Biochemist: Our nanobody covers a patch of strands, loops and helix on a ketosteroid isomerase-like protein from Nocardioidaceae.

The target is: MSSVTLTRYYAAVDAGDLDGAMALLAPDVRSAILLPGRAVRGEDRQALRDYLTGRGDVVRRHVPLRQTTDGDLEFVYGKVVEDEGTTTGYFLASVRIDEAGLIAAYQVAFDTELSLLPDA

The starting binder is: EVQLVESGGGVVQPGGSLRLSCAASGFDIYFFGMSWVRQAPGKGPEWVSRIEKLEGKTYYADSVKGRFTISRDNSKNTLYLQMNSLRPEDTALYYCARWNYRGRRFESSSQGTLVTVSS

The predicted pose of the binder on its target:
């Protein structure tokens, strides 16, 4: 399985295990979360914790569709499903893994309409 | 703790305008569908307007289309309802709600804000 660290991060996030998710991040992780009409940027773990907390208690799952690793970069293209399986959008996430095995930089772009994959 | 606090209501003459505010805390309104609901004296709740999450579309009840505009300012975590060309039948207690997809209902709100349209 490629993109092992990013996939573990999403599993912790989806389970509501914010402490487990934070443990996969470097303390000074830099982040860019690019959403329709909004960009959220951060310079540490707390910024990502605040972002995740702001999304509330909605049951949400990051479903990997394609993934790969190139050197110290991991990539996941996937979709987000909520509650009873409703797809709410599609994302490309990219992370750089540092020498301690932690996510040092996190970038994601999310779109609510376009899937890159035909009729999946 | 999720909280919604409405403000901006008051007494206004027919044809007048008001802007209602709904300050949210405990969650980020960008990620939720939000709505305005009103309840006139002696009547049940009436849906007024809705805005989809993630900068999505807006929707309006037929009775308010063209007169009311729902919007939000994500930097202030605040939802708005601009009400123009007010009529006596718009008199009601207005409250905002966070859409709960599972329950298909608004989340609990505070007391709302009263709008009275009278000569």
């Amino acid at each position: 399985m490629s993109s092992v660290t990013l996939t573990r991060y999403y599993a912790a996030v989806d389970a509501g295990d914010l402490d487990g998710a934070m443990a996969l991040l470097a303390p000074d992780v830099r982040s860019a979360i690019l959403l329709p009409g909004r960009a959220v940027r951060g310079e540490d773990r707390q910024a990502l914790r605040d972002y995740l907390t702001g999304r509330g208690d909605v049951v949400r799952r990051h479903v990997p569709l394609r993934q790969t690793t190139d050197g110290d970069l991991e990539f996941v293209y996937g979709k987000v499903v909520e509650d009873e399986g409703t797809t709410t959008g599609y994302f490309l996430a990219s992370v750089r893994i540092d020498e301690a095995g932690l996510i040092a930089a996190y970038q994601v772009a999310f779109d609510t309409e376009l899937s890159l994959l035909p009729d999946a | 703790e999720v909280q919604l606090v409405e403000s901006g209501g008051g007494v206004v003459q027919p044809g007048g305008s008001l802007r209602l505010s709904c300050a949210a805390s405990g969650f980020d309104i960008y990620f939720f569908g939000m709505s305005w609901v009103r309840q006139a004296p002696g009547k049940g709740p009436e849906w007024v307007s809705r805005i989809e999450k993630l900068e999505g579309k807006t929707y309006y009840a037929d009775s308010v289309k063209g007169r009311f505009t729902i919007s939000r300012d994500n930097s202030k975590n605040t939802l708005y309802l601009q009400m123009n060309s007010l009529r006596p039948e718009d008199t009601a207690l207005y409250y905002c709600a966070r859409w709960n997809y599972r329950g298909r209902r608004f989340e609990s709100s505070s007391q709302g804000t009263l709008v009275t349209v009278s000569s």

What does that surface offer?

Structural biologist: It mixes hydrophobic target residues such as L35, V40, Y51 and F110 with charged ones such as R38, R55, R60 and E82. Numbering is sequential along each chain, with no antibody scheme. All structures and outcomes here are computed predictions about the interface, not measurements.

Biochemist: What does F31->I do in the binder?

Structural biologist: Predicted binding is weaker, so F31 stays. Its ring lies against target L35, Y51 and R55, whereas the isoleucine design cannot be placed reliably. A branched side chain may fit poorly where a flat ring sits.

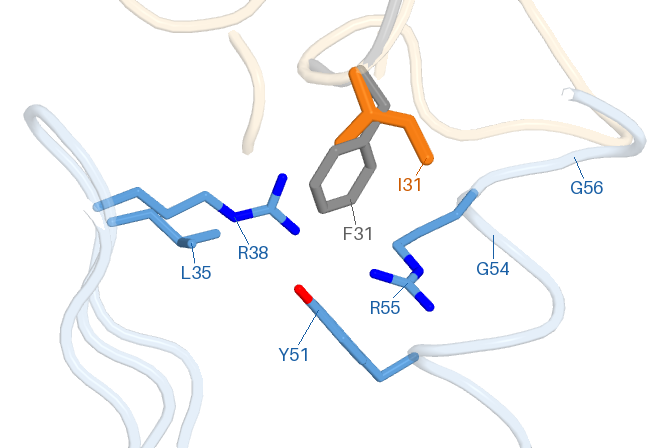
F31->I overlaid on the earlier pose, with the old side chain gray, the new one orange, and target residues including L35, Y51 and R55 blue. These views use one predicted model apiece and draw its polar contacts as dashes; a bond that most other predictions lack is treated as absent in the text.

Biochemist: And F27->Y with F31->Y?

Structural biologist: Computed binding goes down, and neither is kept. Binder F27 only grazes target G54, so I suspect the added hydroxyl at the more engaged position 31. The new pose is uncertain, though, and the swaps come together.

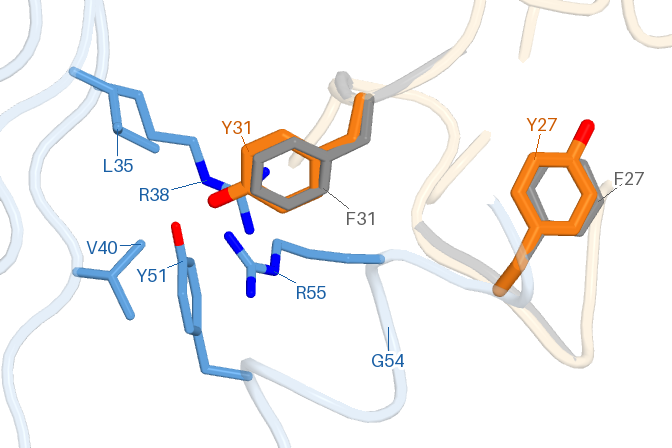
F31->Y and F27->Y overlaid on the earlier pose, near target L35, Y51 and G54.

Biochemist: What about D28->F with L54->Q?

Structural biologist: Predicted binding is stronger, and this becomes the working design. Binder position 28 trades a salt bridge with target R38 for packing against R38, V40 and Y51, keeping its packing and backbone hydrogen bond with target G54. That patch plausibly suits a ring. Binder Q54 also hydrogen-bonds to the target's T88 backbone, where leucine only brushes F110 and T112.

The pose shifts too: binder Y30 leaves target L35 and R38 and loses its hydrogen bond to P36, packing instead against P36 and F110. Neither swap can take sole credit.

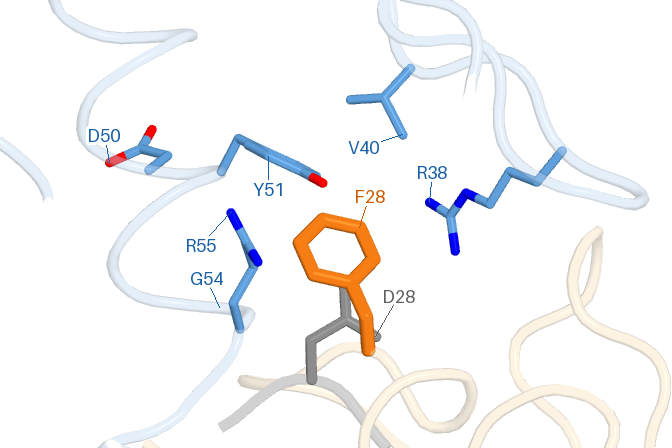
D28->F beside target R38, V40, Y51 and G54.

Biochemist: How does Y30->F with N100->S fare?

Structural biologist: It weakens predicted binding and is set aside. Binder Y30 rests on target P36 and F110, while binder N100 has no lasting contact. Without a dependable new pose, the contacts don't explain the loss.

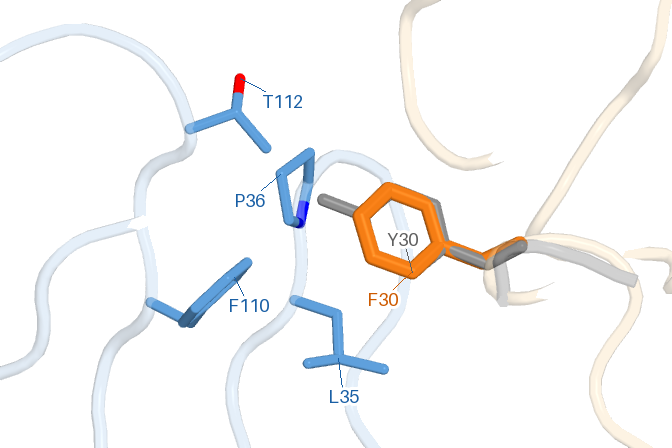
Y30->F near target L35, P36, F110 and T112.

Biochemist: What happens with K53->R, Q54->L and E55->K?

Structural biologist: Computed binding goes up, and all three enter the working design. Binder R53 keeps the salt bridge to target E82, still near the like charge of R60, and adds packing against V58. The restored binder L54 lies on target T88 in place of the hydrogen bond. Binder K55 still packs against target T112 but loses glutamate's hydrogen bond. Added packing may outweigh those lost bonds.

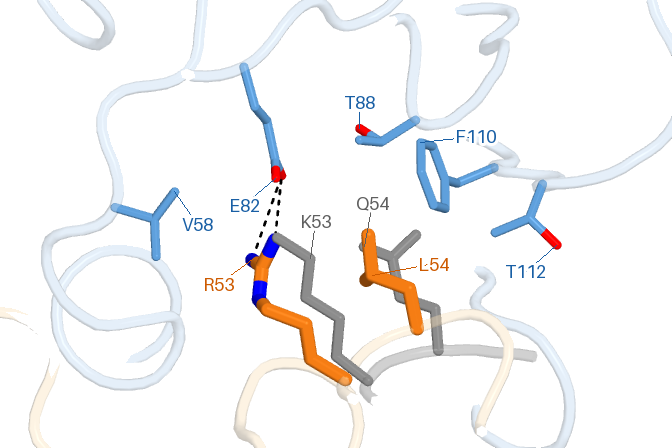
Q54->L and K53->R with target V58, E82 and T88.

Biochemist: And F27->H, F31->T and L54->F together?

Structural biologist: Predicted binding is far weaker, so we keep none. No trustworthy pose emerges. Threonine removes the ring that meets target L35, Y51 and R55, a likely cost, though extra bulk by target T88 or the histidine could also contribute.

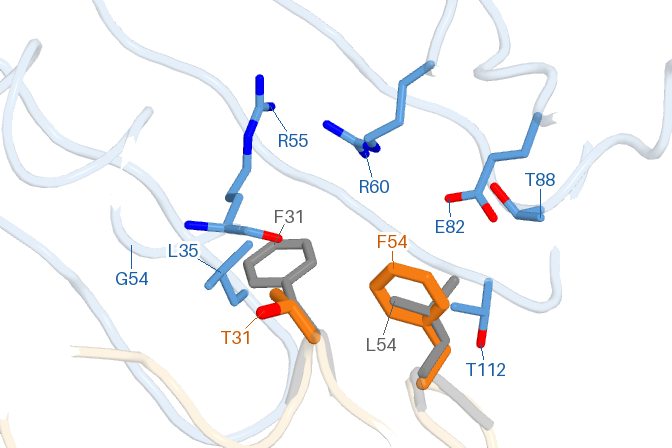
F31->T and L54->F overlaid on the earlier pose, near target L35, R55 and T88.

Biochemist: What does N100->S do alone?

Structural biologist: Computed binding is essentially unchanged, and N100 stays. Neither side chain touches the target consistently, which fits that result.

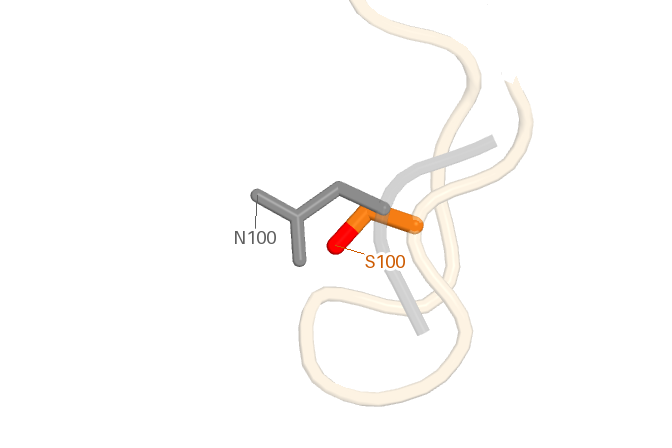
N100->S, with no target residue near enough to draw.

Biochemist: And Y101->Q?

Structural biologist: Predicted binding holds about level, so the working design keeps Y101. Both side chains lean on target V58. Tyrosine's hydrogen bond to target D83 disappears, apparently at little cost.

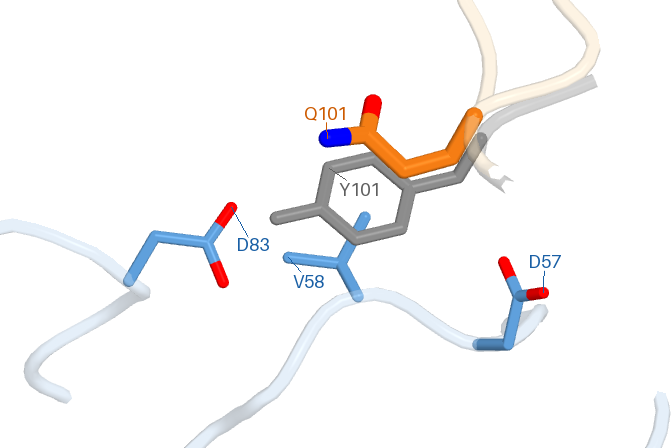
Y101->Q beside target D57, V58 and D83.

Biochemist: What about F27->Y with Y30->N?

Structural biologist: That design has weaker predicted binding and is dropped. Binder position 27 skims target G54 either way. Binder N30, however, gives up the ring's packing against target P36 and F110 and scarcely reaches L35 and R38, the likelier cause.

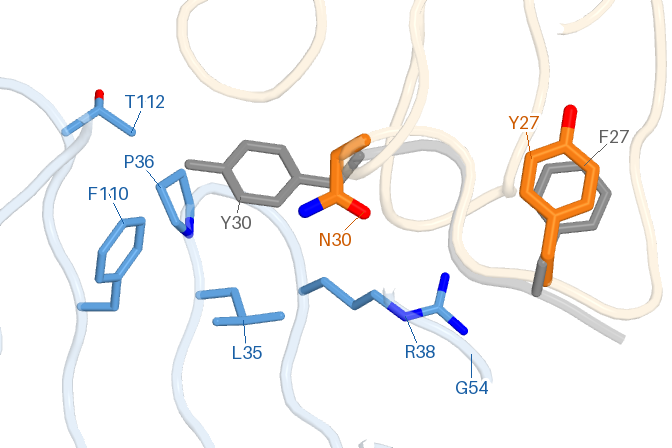
Y30->N and F27->Y with target P36, G54 and F110.

Biochemist: And Y30->F by itself?

Structural biologist: Computed binding goes up, and F30 joins the working design. The ring keeps target P36 and F110 and adds L35 and T112. Shedding the hydroxyl probably lets it settle into this largely nonpolar patch. The earlier loss alongside N100->S comes with different residues at binder positions 53 to 55, so context may matter.

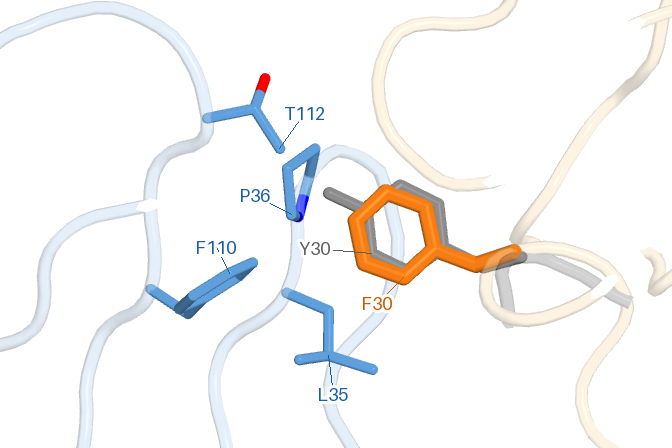
Y30->F among target L35, P36, F110 and T112.

Biochemist: How about F30->Y with Y101->R?

Structural biologist: Computed binding goes down sharply, and both are discarded. Binder R101 gains salt bridges with target E82 and D83, but binder Y30 retains only target P36, and binder R53 loses target V58. The new charge pairs apparently cannot repay the lost packing, and the arginine may itself disturb R53, which also pairs with E82.

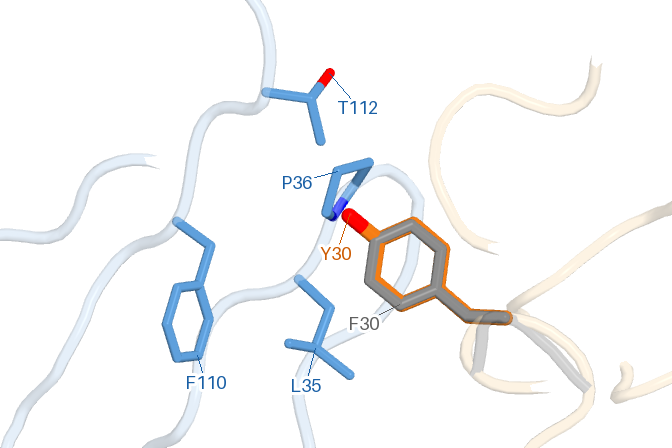
F30->Y beside target L35, P36, F110 and T112.

Biochemist: What comes of F28->W, F31->E and R53->Y?

Structural biologist: Much weaker predicted binding, so the working design stands. The swaps enlarge the ring by target V40, put a charge by target L35 and Y51, and remove the positive partner of target E82. Any could hurt, and there is no reliable pose to distinguish them.

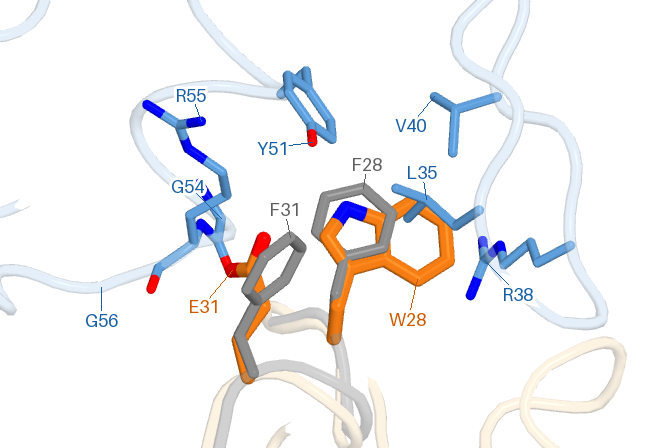
F28->W and F31->E overlaid on the earlier pose, near target L35, V40 and Y51.

Biochemist: And R53->F with K55->N?

Structural biologist: Computed binding falls steeply, and neither carries forward. Phenylalanine cannot form the salt bridge to target E82, and asparagine may be too short to reach target T112. That is inference, since this design's placement is unresolved.

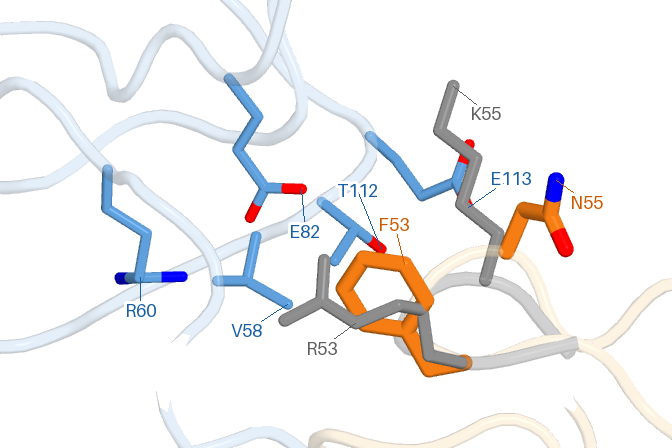
R53->F and K55->N overlaid on the earlier pose, near target V58, E82 and T112.

Biochemist: What about F27->L, F28->Y and Y101->T?

Structural biologist: Predicted binding is about the same, and the swaps are not adopted. Binder Y28 reproduces phenylalanine's contacts with target R38, V40, Y51 and G54, suggesting room for a hydroxyl there. Binder L27 remains marginal, and T101 lets go of target V58 with no evident net penalty.

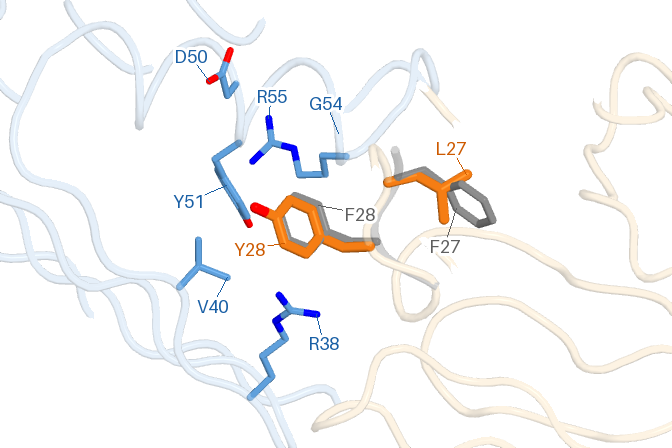
F28->Y and F27->L with target R38, V40, Y51 and G54.

Biochemist: And F106->Y?

Structural biologist: Computed binding hardly moves, and F106 stays. Neither ring has a steady partner on the target.

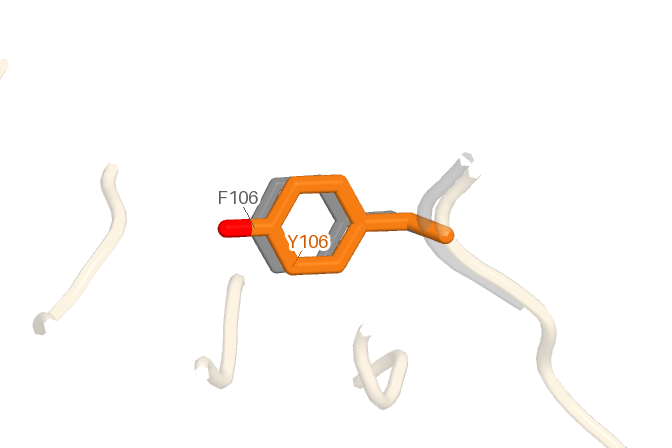
F106->Y, with no target residue within drawing distance.

Biochemist: How does F28->V with Y101->I do?

Structural biologist: Predicted binding is weaker, so both are left behind. Binder I101 still meets target V58. Binder V28 keeps the backbone hydrogen bond to target G54 but loses the packing on R38, V40, Y51 and G54. Being hydrophobic seems insufficient here without a ring's reach.

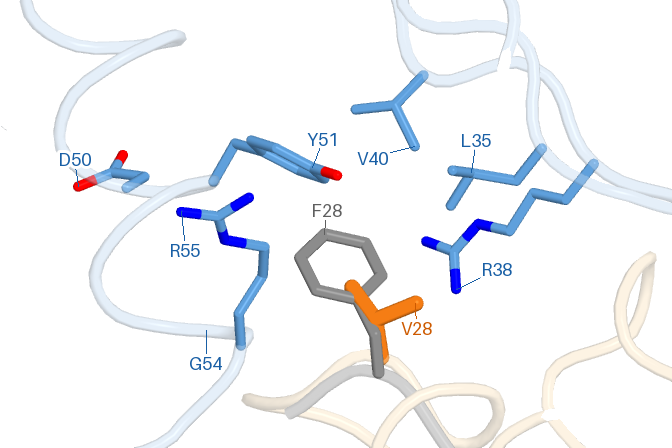
F28->V near target R38, V40, Y51 and G54.

Biochemist: What about Y101->Q with E107->D?

Structural biologist: Computed binding goes up, making this the working design. Where tyrosine only packs against target V58, binder Q101 hydrogen-bonds to the target backbone at R55, D57 and V58 and packs against G56 and V58. An amide suits exposed backbone because it both donates and accepts hydrogen bonds.

Binder position 107 makes no stable contact either way. Yet Y101->Q alone is neutral in the earlier design with Y30, so D107 or F30 may help indirectly. The contacts don't show how.

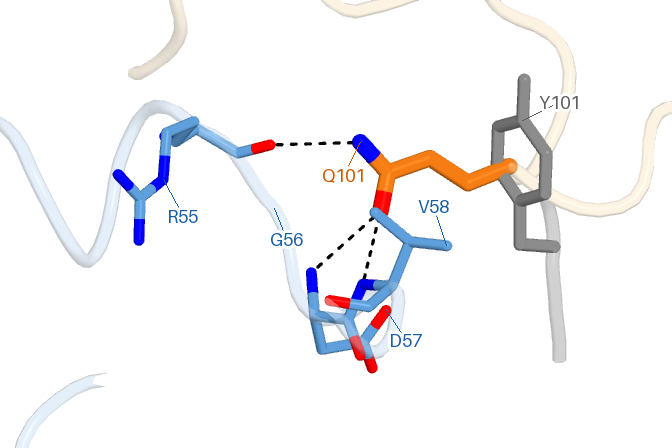
Y101->Q beside target R55, G56, D57 and V58.

Biochemist: And F30->W with K55->N?

Structural biologist: Predicted binding is far weaker, and neither is kept. Binder W30 touches target L35 as well as P36, F110 and T112, but binder F31 loses L35. Binder N55 loses target T112, and binder S75 loses its backbone hydrogen bond to target G37. The larger ring may displace its neighbours, though its effect can't be separated from asparagine's.

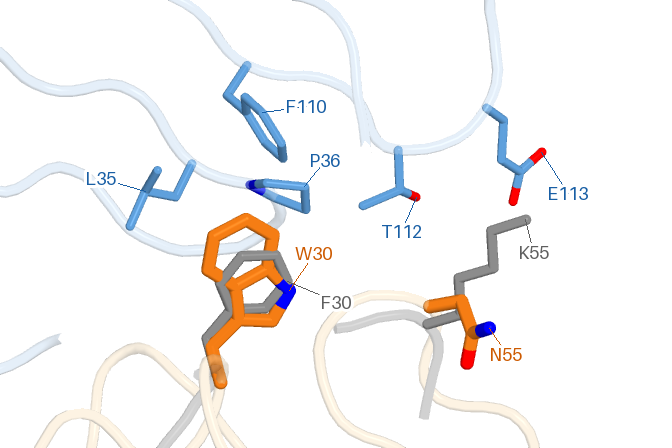
F30->W and K55->N with target L35, P36, F110 and T112.

Biochemist: Which design is best overall?

Structural biologist: The one carrying D28->F, Y30->F, K53->R, E55->K, Y101->Q and E107->D. Its predicted binding is far stronger than the starting binder's, with moderate confidence in the modelled interface.

Its sequence is: EVQLVESGGGVVQPGGSLRLSCAASGFFIFFFGMSWVRQAPGKGPEWVSRIERLKGKTYYADSVKGRFTISRDNSKNTLYLQMNSLRPEDTALYYCARWNQRGRRFDSSSQGTLVTVSS

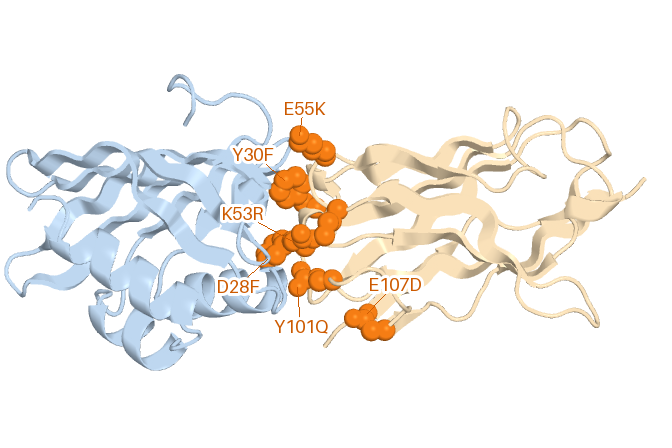
The whole final complex, with the target pale blue, the binder pale orange and side chains that differ from the start as orange spheres.

Biochemist: So what does this target want from a binder?

Structural biologist: The predictions favor aromatic rings at binder positions 28, 30 and 31. Position 28 takes phenylalanine or tyrosine against target R38, V40 and Y51. Position 30 prefers phenylalanine against target P36, F110 and T112. Binder F31 covers target L35, Y51 and R55, and every design replacing it has weaker predicted binding. Binder F32, never varied, adds packing on target R55 and G56.

Around those rings, they favor binder R53 pairing with target E82, binder L54 and K55 resting on target T88 and T112, and binder Q101 bonding to the target backbone from R55 to V58. Those gains come from combined swaps, the last including D107, so individual credit is uncertain. Binder positions 27, 100 and 106 appear to contribute little directly.

The predictions argue against small side chains at the ring positions and a hydroxyl at 30. More tentatively, they disfavor tryptophan at 28 or 30, an aromatic at 53 and asparagine at 55. On this surface, extra salt bridges do not appear to make up for lost ring packing.